# Side-chain substitutions in a minibinder against Methylovorus CheW

The target is the CheW protein of Methylovorus.

Target sequence: MARLNLHEYQQDILARLQEVTANAGSTSSSRLGVEVGGQHWLINLRDISEVLPVPDISPVPLTRSWFLGMANVRGNLYGITDLAAFMGGPFTSMTAQSRILLVHERYQVNAALLIDRLVGLRTLESMTVQTPEPGEPDTHGEHYKDEHGQVWQVLALEGLLTGSEFMQVAA

Starting minibinder sequence: LQREFRRLVREVWRPNYREMKRIEREARRRGFSEEAVEYLMPLSWMRFLRELQERWNEILRERAEAAQ

Folding the sequences together gives this model.
């Protein structure tokens, strides 16, 4: 049977990112489903400009362990951060499924985030918000359950990208 | 070309790293809080990125000219 066409899938993601950006503020219920640190996360499409295979990464000495180095993507330079490691989890193992998410240029940080894999586009409308059970601390952000019972966590990239720690790559 | 990029990254980073650490030491010597010192780091990172991009663009232009 025909193999999954990764190029077409990535182009669909790009087209959706452009559409969401153009319609920001009206019906932004679409999310990018990704795997980070072995867990399922929902990322706002407005925070990401592209999803790409992992490029060659040039290490930078004397930098934090979660900072993997610099990459040249079509002439533009990006700092590559291991998102799982940055968030305090295990380092990402590089596989054929690994991707980088280019951070949207409105943040002006020239950064990309390494993830375990791209799961696909999701809509919050098809999911059920999970309410913390009585007595549970509400410290982990919003959780959603999809129609297959998979639990997703919301990853608030804006706060991460604008925080002081993200730009402190020097060790 | 990738080996040249890797060499350039290290060449540009070394002086920027030293300057970043010099700025940290001077700010602490002047009594700035740790929070204020942390606010200076994005400026140093942006300087590194700008310099690296400028140097890389120059290399790419030189290669394009040599190919003509």

All structures and binding changes described here come from computational prediction, and none has been measured in the laboratory.

## The binder helices and their connecting loop

The first variant combines R6P in helix 1 of the binder with Y39L in helix 2. Predicted binding is enhanced, and the pair is carried forward as the current lead. Proline rests against target S58 much as arginine did, and neither residue at position 39 makes steady contact with the target. Binder Q2 also loses its hydrogen bond to S58. These contacts do not account for the gain, which cannot be assigned to either substitution alone.

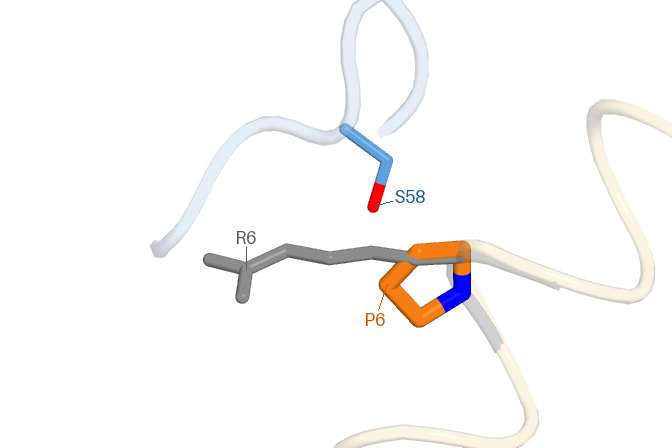
R6P beside target S58, with the old binder superimposed on the new pose, the old side chain in gray, the new in orange and target residues in blue. Throughout, dashed lines are the polar contacts of just the one model drawn; some don't hold up in repeat predictions, and the text doesn't count them.

The W56S variant is expected to bind far more weakly than the current lead and is set aside. In helix 2, the tryptophan lies against target L77, which the small serine hardly reaches. Binder M46 also loses contact with target M167. The likely cost is the removal of a broad nonpolar surface covering the leucine.

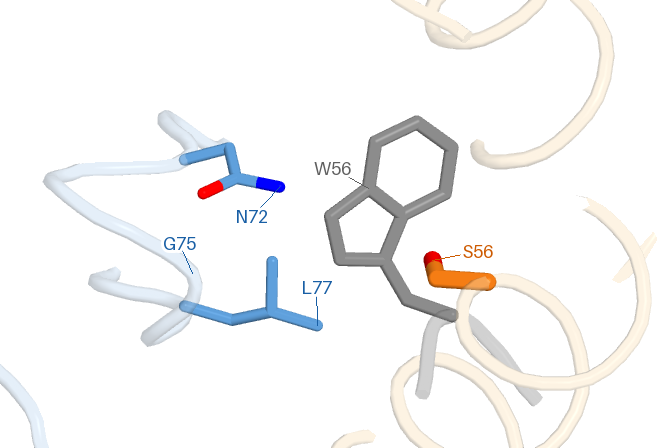
W56S with target N72, G75 and L77.

For F32L, predicted affinity is compromised, and phenylalanine stays. This position lies in the loop between the binder helices, where neither side chain engages the target consistently. The contacts offer no explanation, although an indirect effect on the binder's own fold is possible.

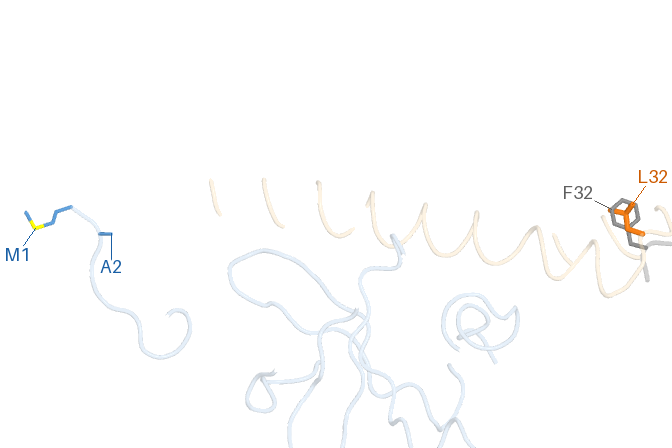
F32L with target M1 and A2.

Y17D, in helix 1, is predicted to disfavor binding strongly and is not kept. Tyrosine sits against target L62 and A170 and hydrogen-bonds to the backbone of A171, whereas aspartate only grazes L62 and A170 and lacks the bond. Binder W13, R14 and W45 find new contacts, but E38, M46 and W56 lose theirs with target Q168, M167 and L77, respectively. A short, charged side chain seems poorly suited to this nonpolar site at the target's C-terminal tail.

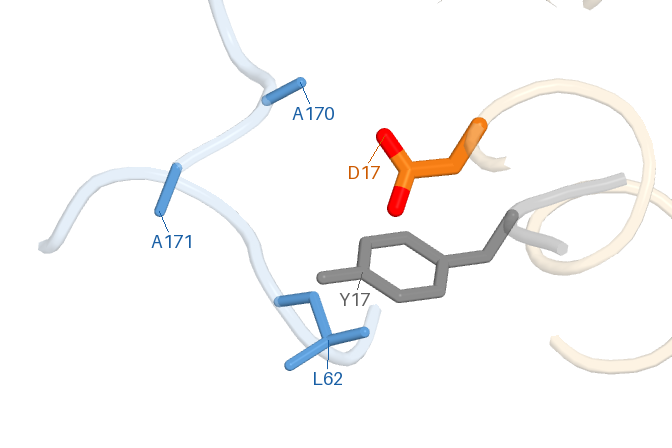
Y17D with target L62, A170 and A171.

The next variant pairs K21R in helix 1 with L43Y in helix 2. Modelled binding is diminished, so the current lead stands. Arginine preserves the lysine's hydrogen bond to the backbone of target A171, and tyrosine reaches target Y9, where leucine had no stable partner. Binder W56, however, loses its contact with target L77. That loss may outweigh the added contact, but the responsible substitution cannot be identified.

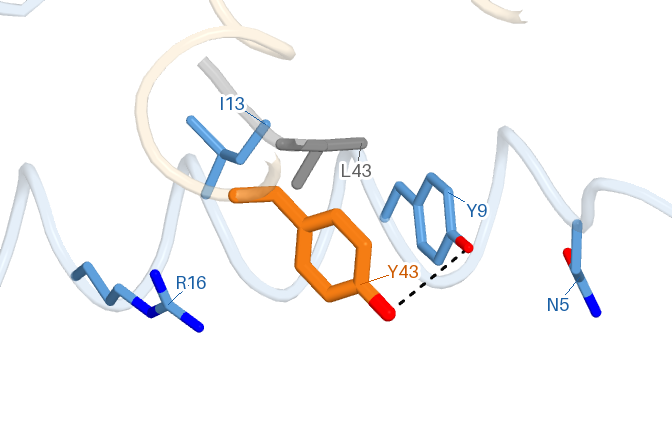
L43Y with target N5, Y9, I13 and R16.

## The target's strands and C-terminal tail

The F5L variant is expected to bind more strongly and becomes the current lead. Near the start of helix 1, phenylalanine touches target S58 and the strand residues M70, A71, N72 and L77. Leucine retains only S58, A71 and L77. Elsewhere, binder W56 gains a hydrogen bond to target N72, the backbone of binder E38 bonds to target Q168, and binder P42 meets Q168, while binder W45 leaves target M70. The smaller side chain may let the helices settle more favorably, so that a reduced local footprint benefits the whole interface.

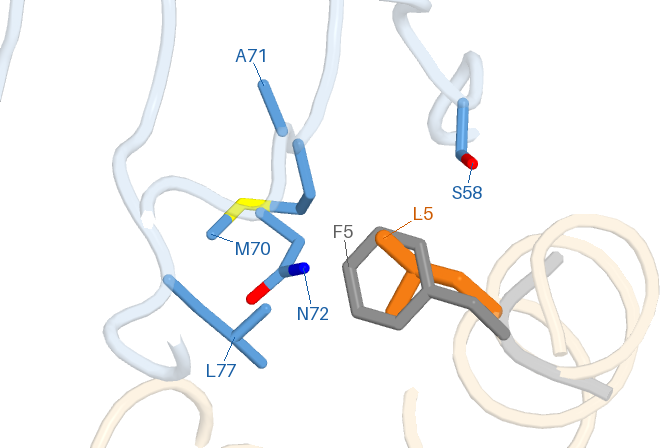
F5L with target S58, M70, A71, N72 and L77.

With the reversion L39Y, predicted affinity is essentially unaltered, and leucine is retained. Leucine only brushes target S164, and tyrosine has no persistent contact. Position 39 thus appears peripheral, and its leucine is not needed to sustain the earlier gain in this background.

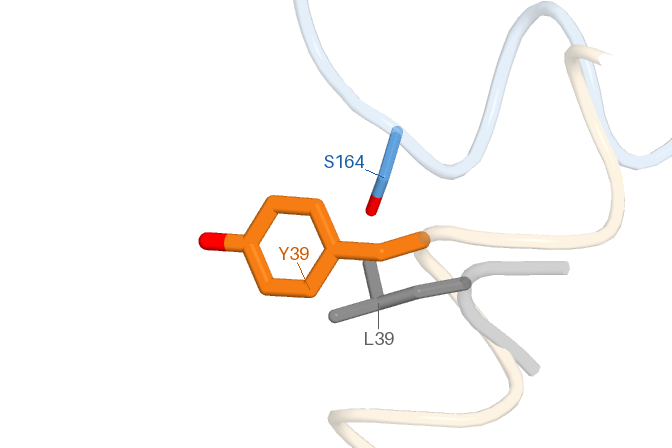
L39Y with target S164.

Together, Y17K and W45Y are predicted to disfavor binding sharply, and neither is adopted. Lysine at 17 keeps target L62 and the bond to the A171 backbone but loses A170. In helix 2, tyrosine at 45 keeps the tryptophan's contacts with target F67 and V169 and adds M167. Binder M41 and F48 gain contacts, yet binder M20 leaves target A170, and binder K21 and E38 lose their hydrogen bonds to the tail. A looser hold on the tail is a plausible cause, as with Y17D, though a hydroxyl in the nonpolar site around position 45 could also contribute.

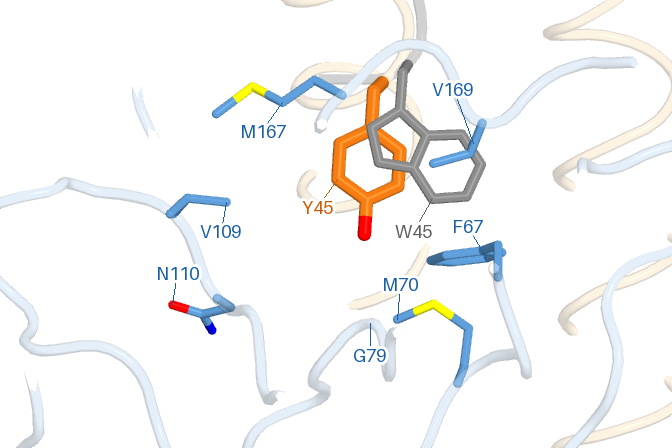
W45Y with target F67, M70, G79, V109, N110, M167 and V169.

Here W45L is examined alone. Predicted binding is greatly diminished, and tryptophan stays. Leucine touches target M167 and V169 but no longer reaches F67. Binder M41 gains target Q168, while binder P6, P42 and Q53 lose contacts with target S58, Q168 and L77, respectively. Nonpolar character alone seems insufficient here, and the site probably needs a side chain large enough to span F67 and V169.

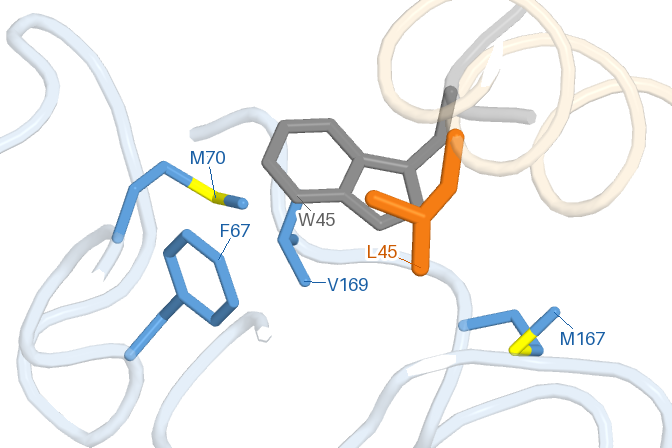
W45L with target F67, M70, M167 and V169.

## The beginning of helix 2

The E38R variant is expected to bind on par with the current lead, which remains in place. The hydrogen bond from position 38 to target Q168 uses the binder's backbone and survives the charge reversal. Binder M41 gains a contact with Q168, without evident benefit.

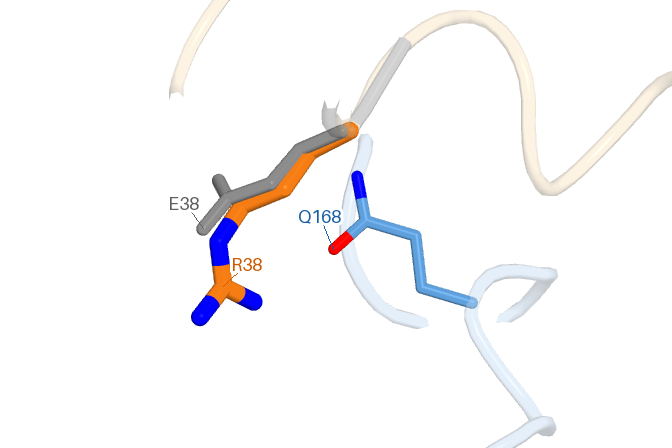
E38R with target Q168.

Predicted affinity is likewise unaltered for E38K, and glutamate is kept. The backbone bond to target Q168 persists, and binder M41 now lies along target Q168, V169 and A170. Both basic substitutions suggest that charge matters little at position 38, and extra contacts from M41 again bring no clear advantage.

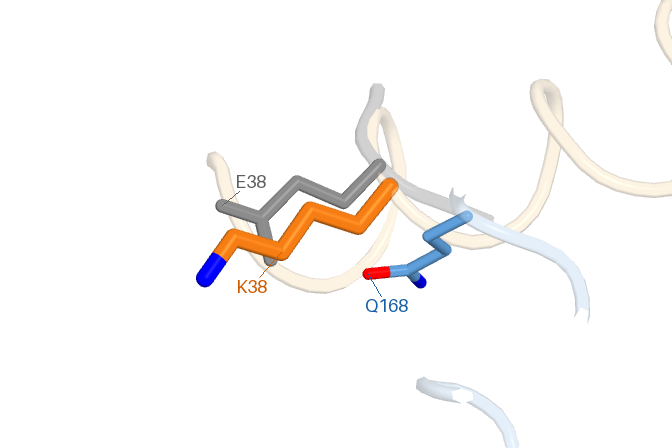
E38K with target Q168.

P42M, a turn further along helix 2, is predicted to favor binding and joins the current lead. Proline contacts target M167 and Q168, whereas methionine contacts only M167. Its flexible, nonpolar side chain may fit the target methionine better, and replacing proline restores a backbone amide hydrogen that could regularize the helix. Both reasons are inferences, since no new contact appears.

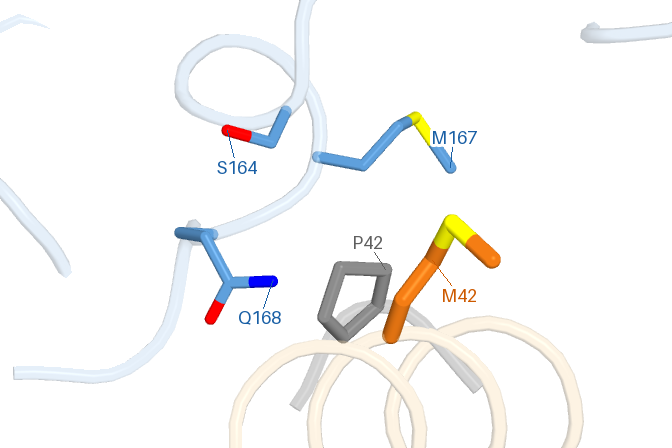
P42M with target S164, M167 and Q168.

## Both ends of the interface

The next variant carries L5Y and P6S. Its modelled binding is greatly diminished, and it is discarded. Tyrosine regains target M70 and N72 and hydrogen-bonds to the backbone of A71, while the new serine and binder Q2 both bond to target S58. Binder W56 picks up target G75 but loses its bond to N72, and binder V9 and L60 lose target V60 and G75, respectively. As with the original phenylalanine, a ring at position 5 may keep W56 from bonding to N72, although P6S could share the responsibility. Additional hydrogen bonds evidently do not guarantee a better prediction.

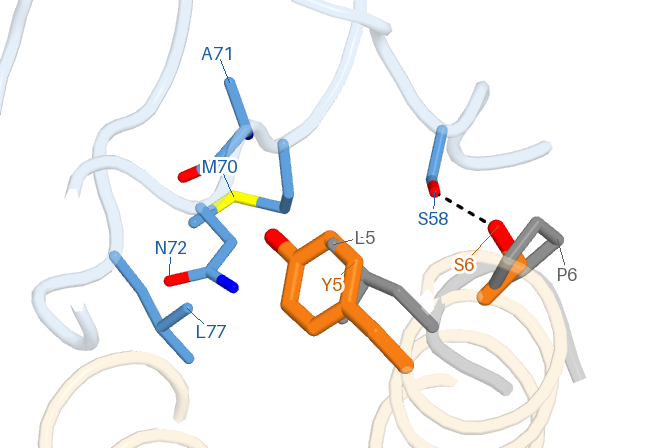
L5Y and P6S with target S58, M70, A71, N72 and L77.

The variant with E38V and L52G is expected to bind more weakly than the current lead and is not retained. Valine touches target Q168 but lacks the backbone bond. Glycine at 52 gives up the leucine's contact with target M70 and scarcely meets L77, against which binder Q53 also stops resting. Glycine removes nonpolar surface and tends to destabilize helices, making it a reasonable suspect, but valine is also a modest helix former and the effects are not separated.

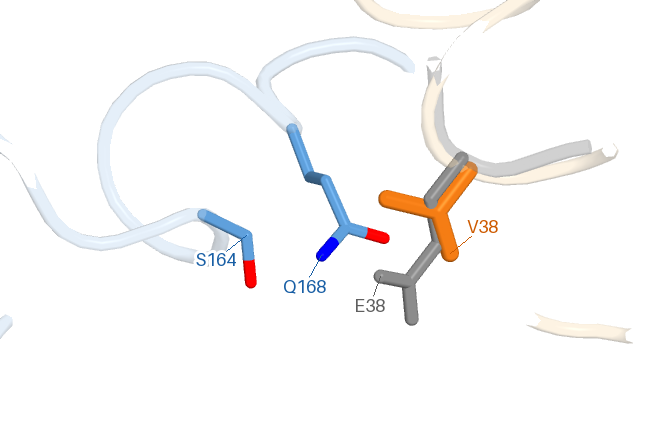
E38V with target S164 and Q168.

For W45F, predicted affinity is about the same, so the current lead is unchanged. Phenylalanine maintains contact with target F67 and V169 and adds M167, while binder M20 loses target A170. The contrast with leucine suggests that the site needs an aromatic ring that reaches F67, and that the full indole is dispensable.

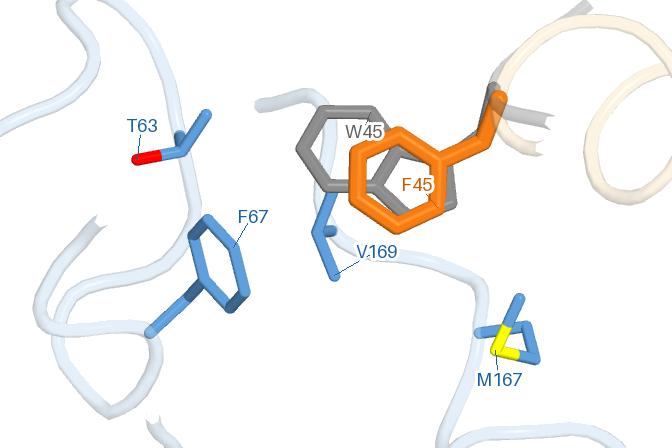
W45F with target T63, F67, M167 and V169.

W56Q is predicted to disfavor binding and is not carried forward. Glutamine keeps the hydrogen bond to target N72 and the contact with L77, and adds a bond to the backbone of G75. It no longer lies against N72, however, and binder P6, Q53 and L60 lose contacts with target S58, L77 and G75, respectively, although binder L5 gains target M70. Considered alongside W56S, this suggests that polar bonds cannot fully replace the tryptophan's broad surface.

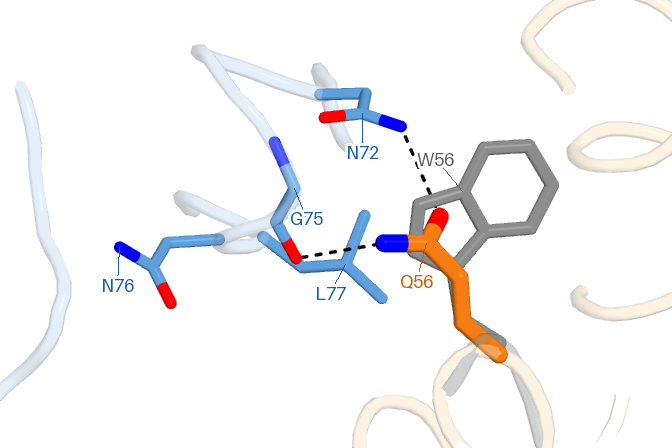
W56Q with target N72, G75, N76 and L77.

Here K21W is examined. Predicted binding is essentially unaffected, and lysine stays. Tryptophan exchanges the hydrogen bond to the backbone of target A171 for contact with A170 and A171, while the side of binder E38 no longer rests on target Q168. The end of the tail appears to accept either a polar bond or nonpolar cover from this position.

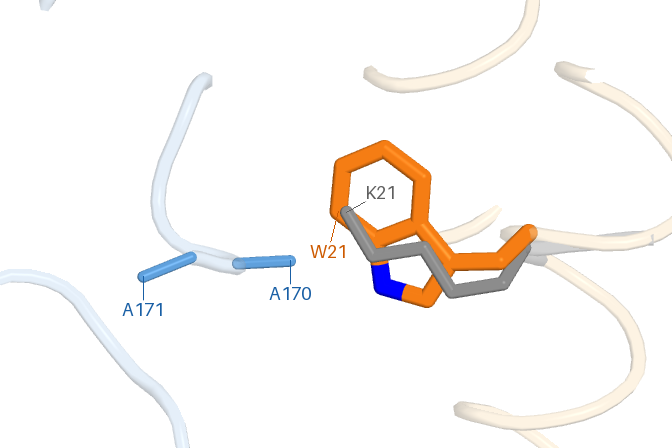
K21W with target A170 and A171.

The reversion P6R is expected to bind about as well as the current lead, and proline is retained. Arginine makes only marginal contact with target S58, but binder Q2 recovers its hydrogen bond to that serine. Since neither R6P nor Y39L proves necessary when reverted singly in a later background, the source of their joint gain remains unresolved.

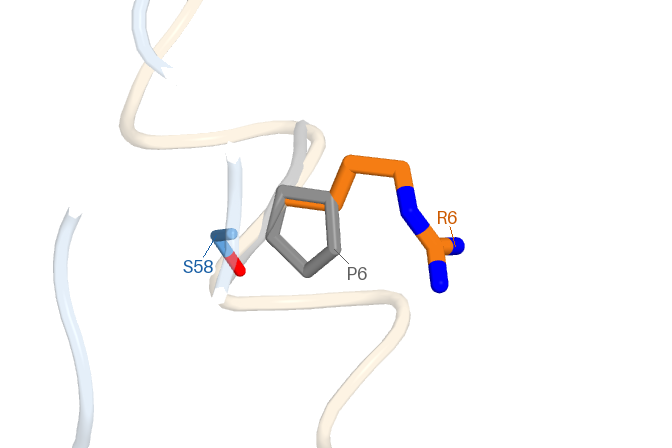
P6R with target S58.

## What the predictions favor at this surface

The best design overall carries F5L, R6P, Y39L and P42M. It has a confidently modelled interface and is predicted to bind far better than the starting minibinder.

Final sequence: LQRELPRLVREVWRPNYREMKRIEREARRRGFSEEAVELLMMLSWMRFLRELQERWNEILRERAEAAQ

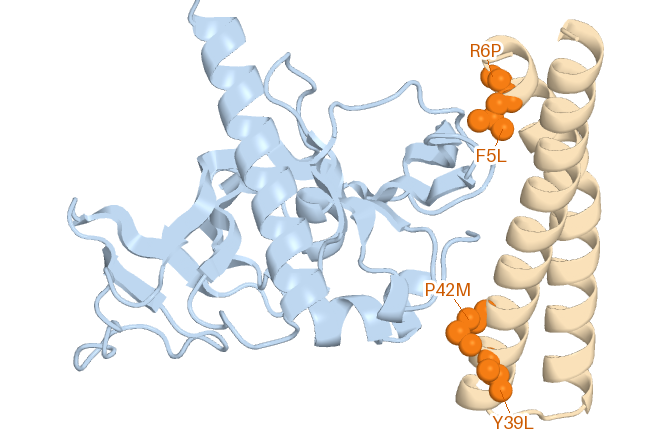
The final complex, with the target in pale blue, the binder in pale orange and side chains that differ from the start as orange spheres.

The predictions favor large aromatic side chains at the binder's main anchors. Position 17 suits tyrosine, which covers target L62 and A170 and bonds to the A171 backbone. Position 45 suits tryptophan or phenylalanine against target F67 and V169, and position 56 suits tryptophan against target N72 and L77. Leucine is preferred to phenylalanine at position 5, and methionine to proline at position 42, beside target M167.

Binder W13 meets the target loop from V60 to T63, while binder V9, L49 and L52 cover target M70 and binder Q53 bonds to the backbone of target G75 and L77. None of these is varied alone, so their importance is inferred from the structure. Binder positions 6, 21, 38 and 39 tolerate the single substitutions tried there.

The predictions argue against short or polar replacements at 17 and 56, leucine at 45 and leucine at loop position 32. With less certainty, because they occur only in pairs, they also discourage tyrosine at 5 and glycine at 52. Above all, they favor preserving nonpolar coverage of the target's strands and tail over adding hydrogen bonds at its expense.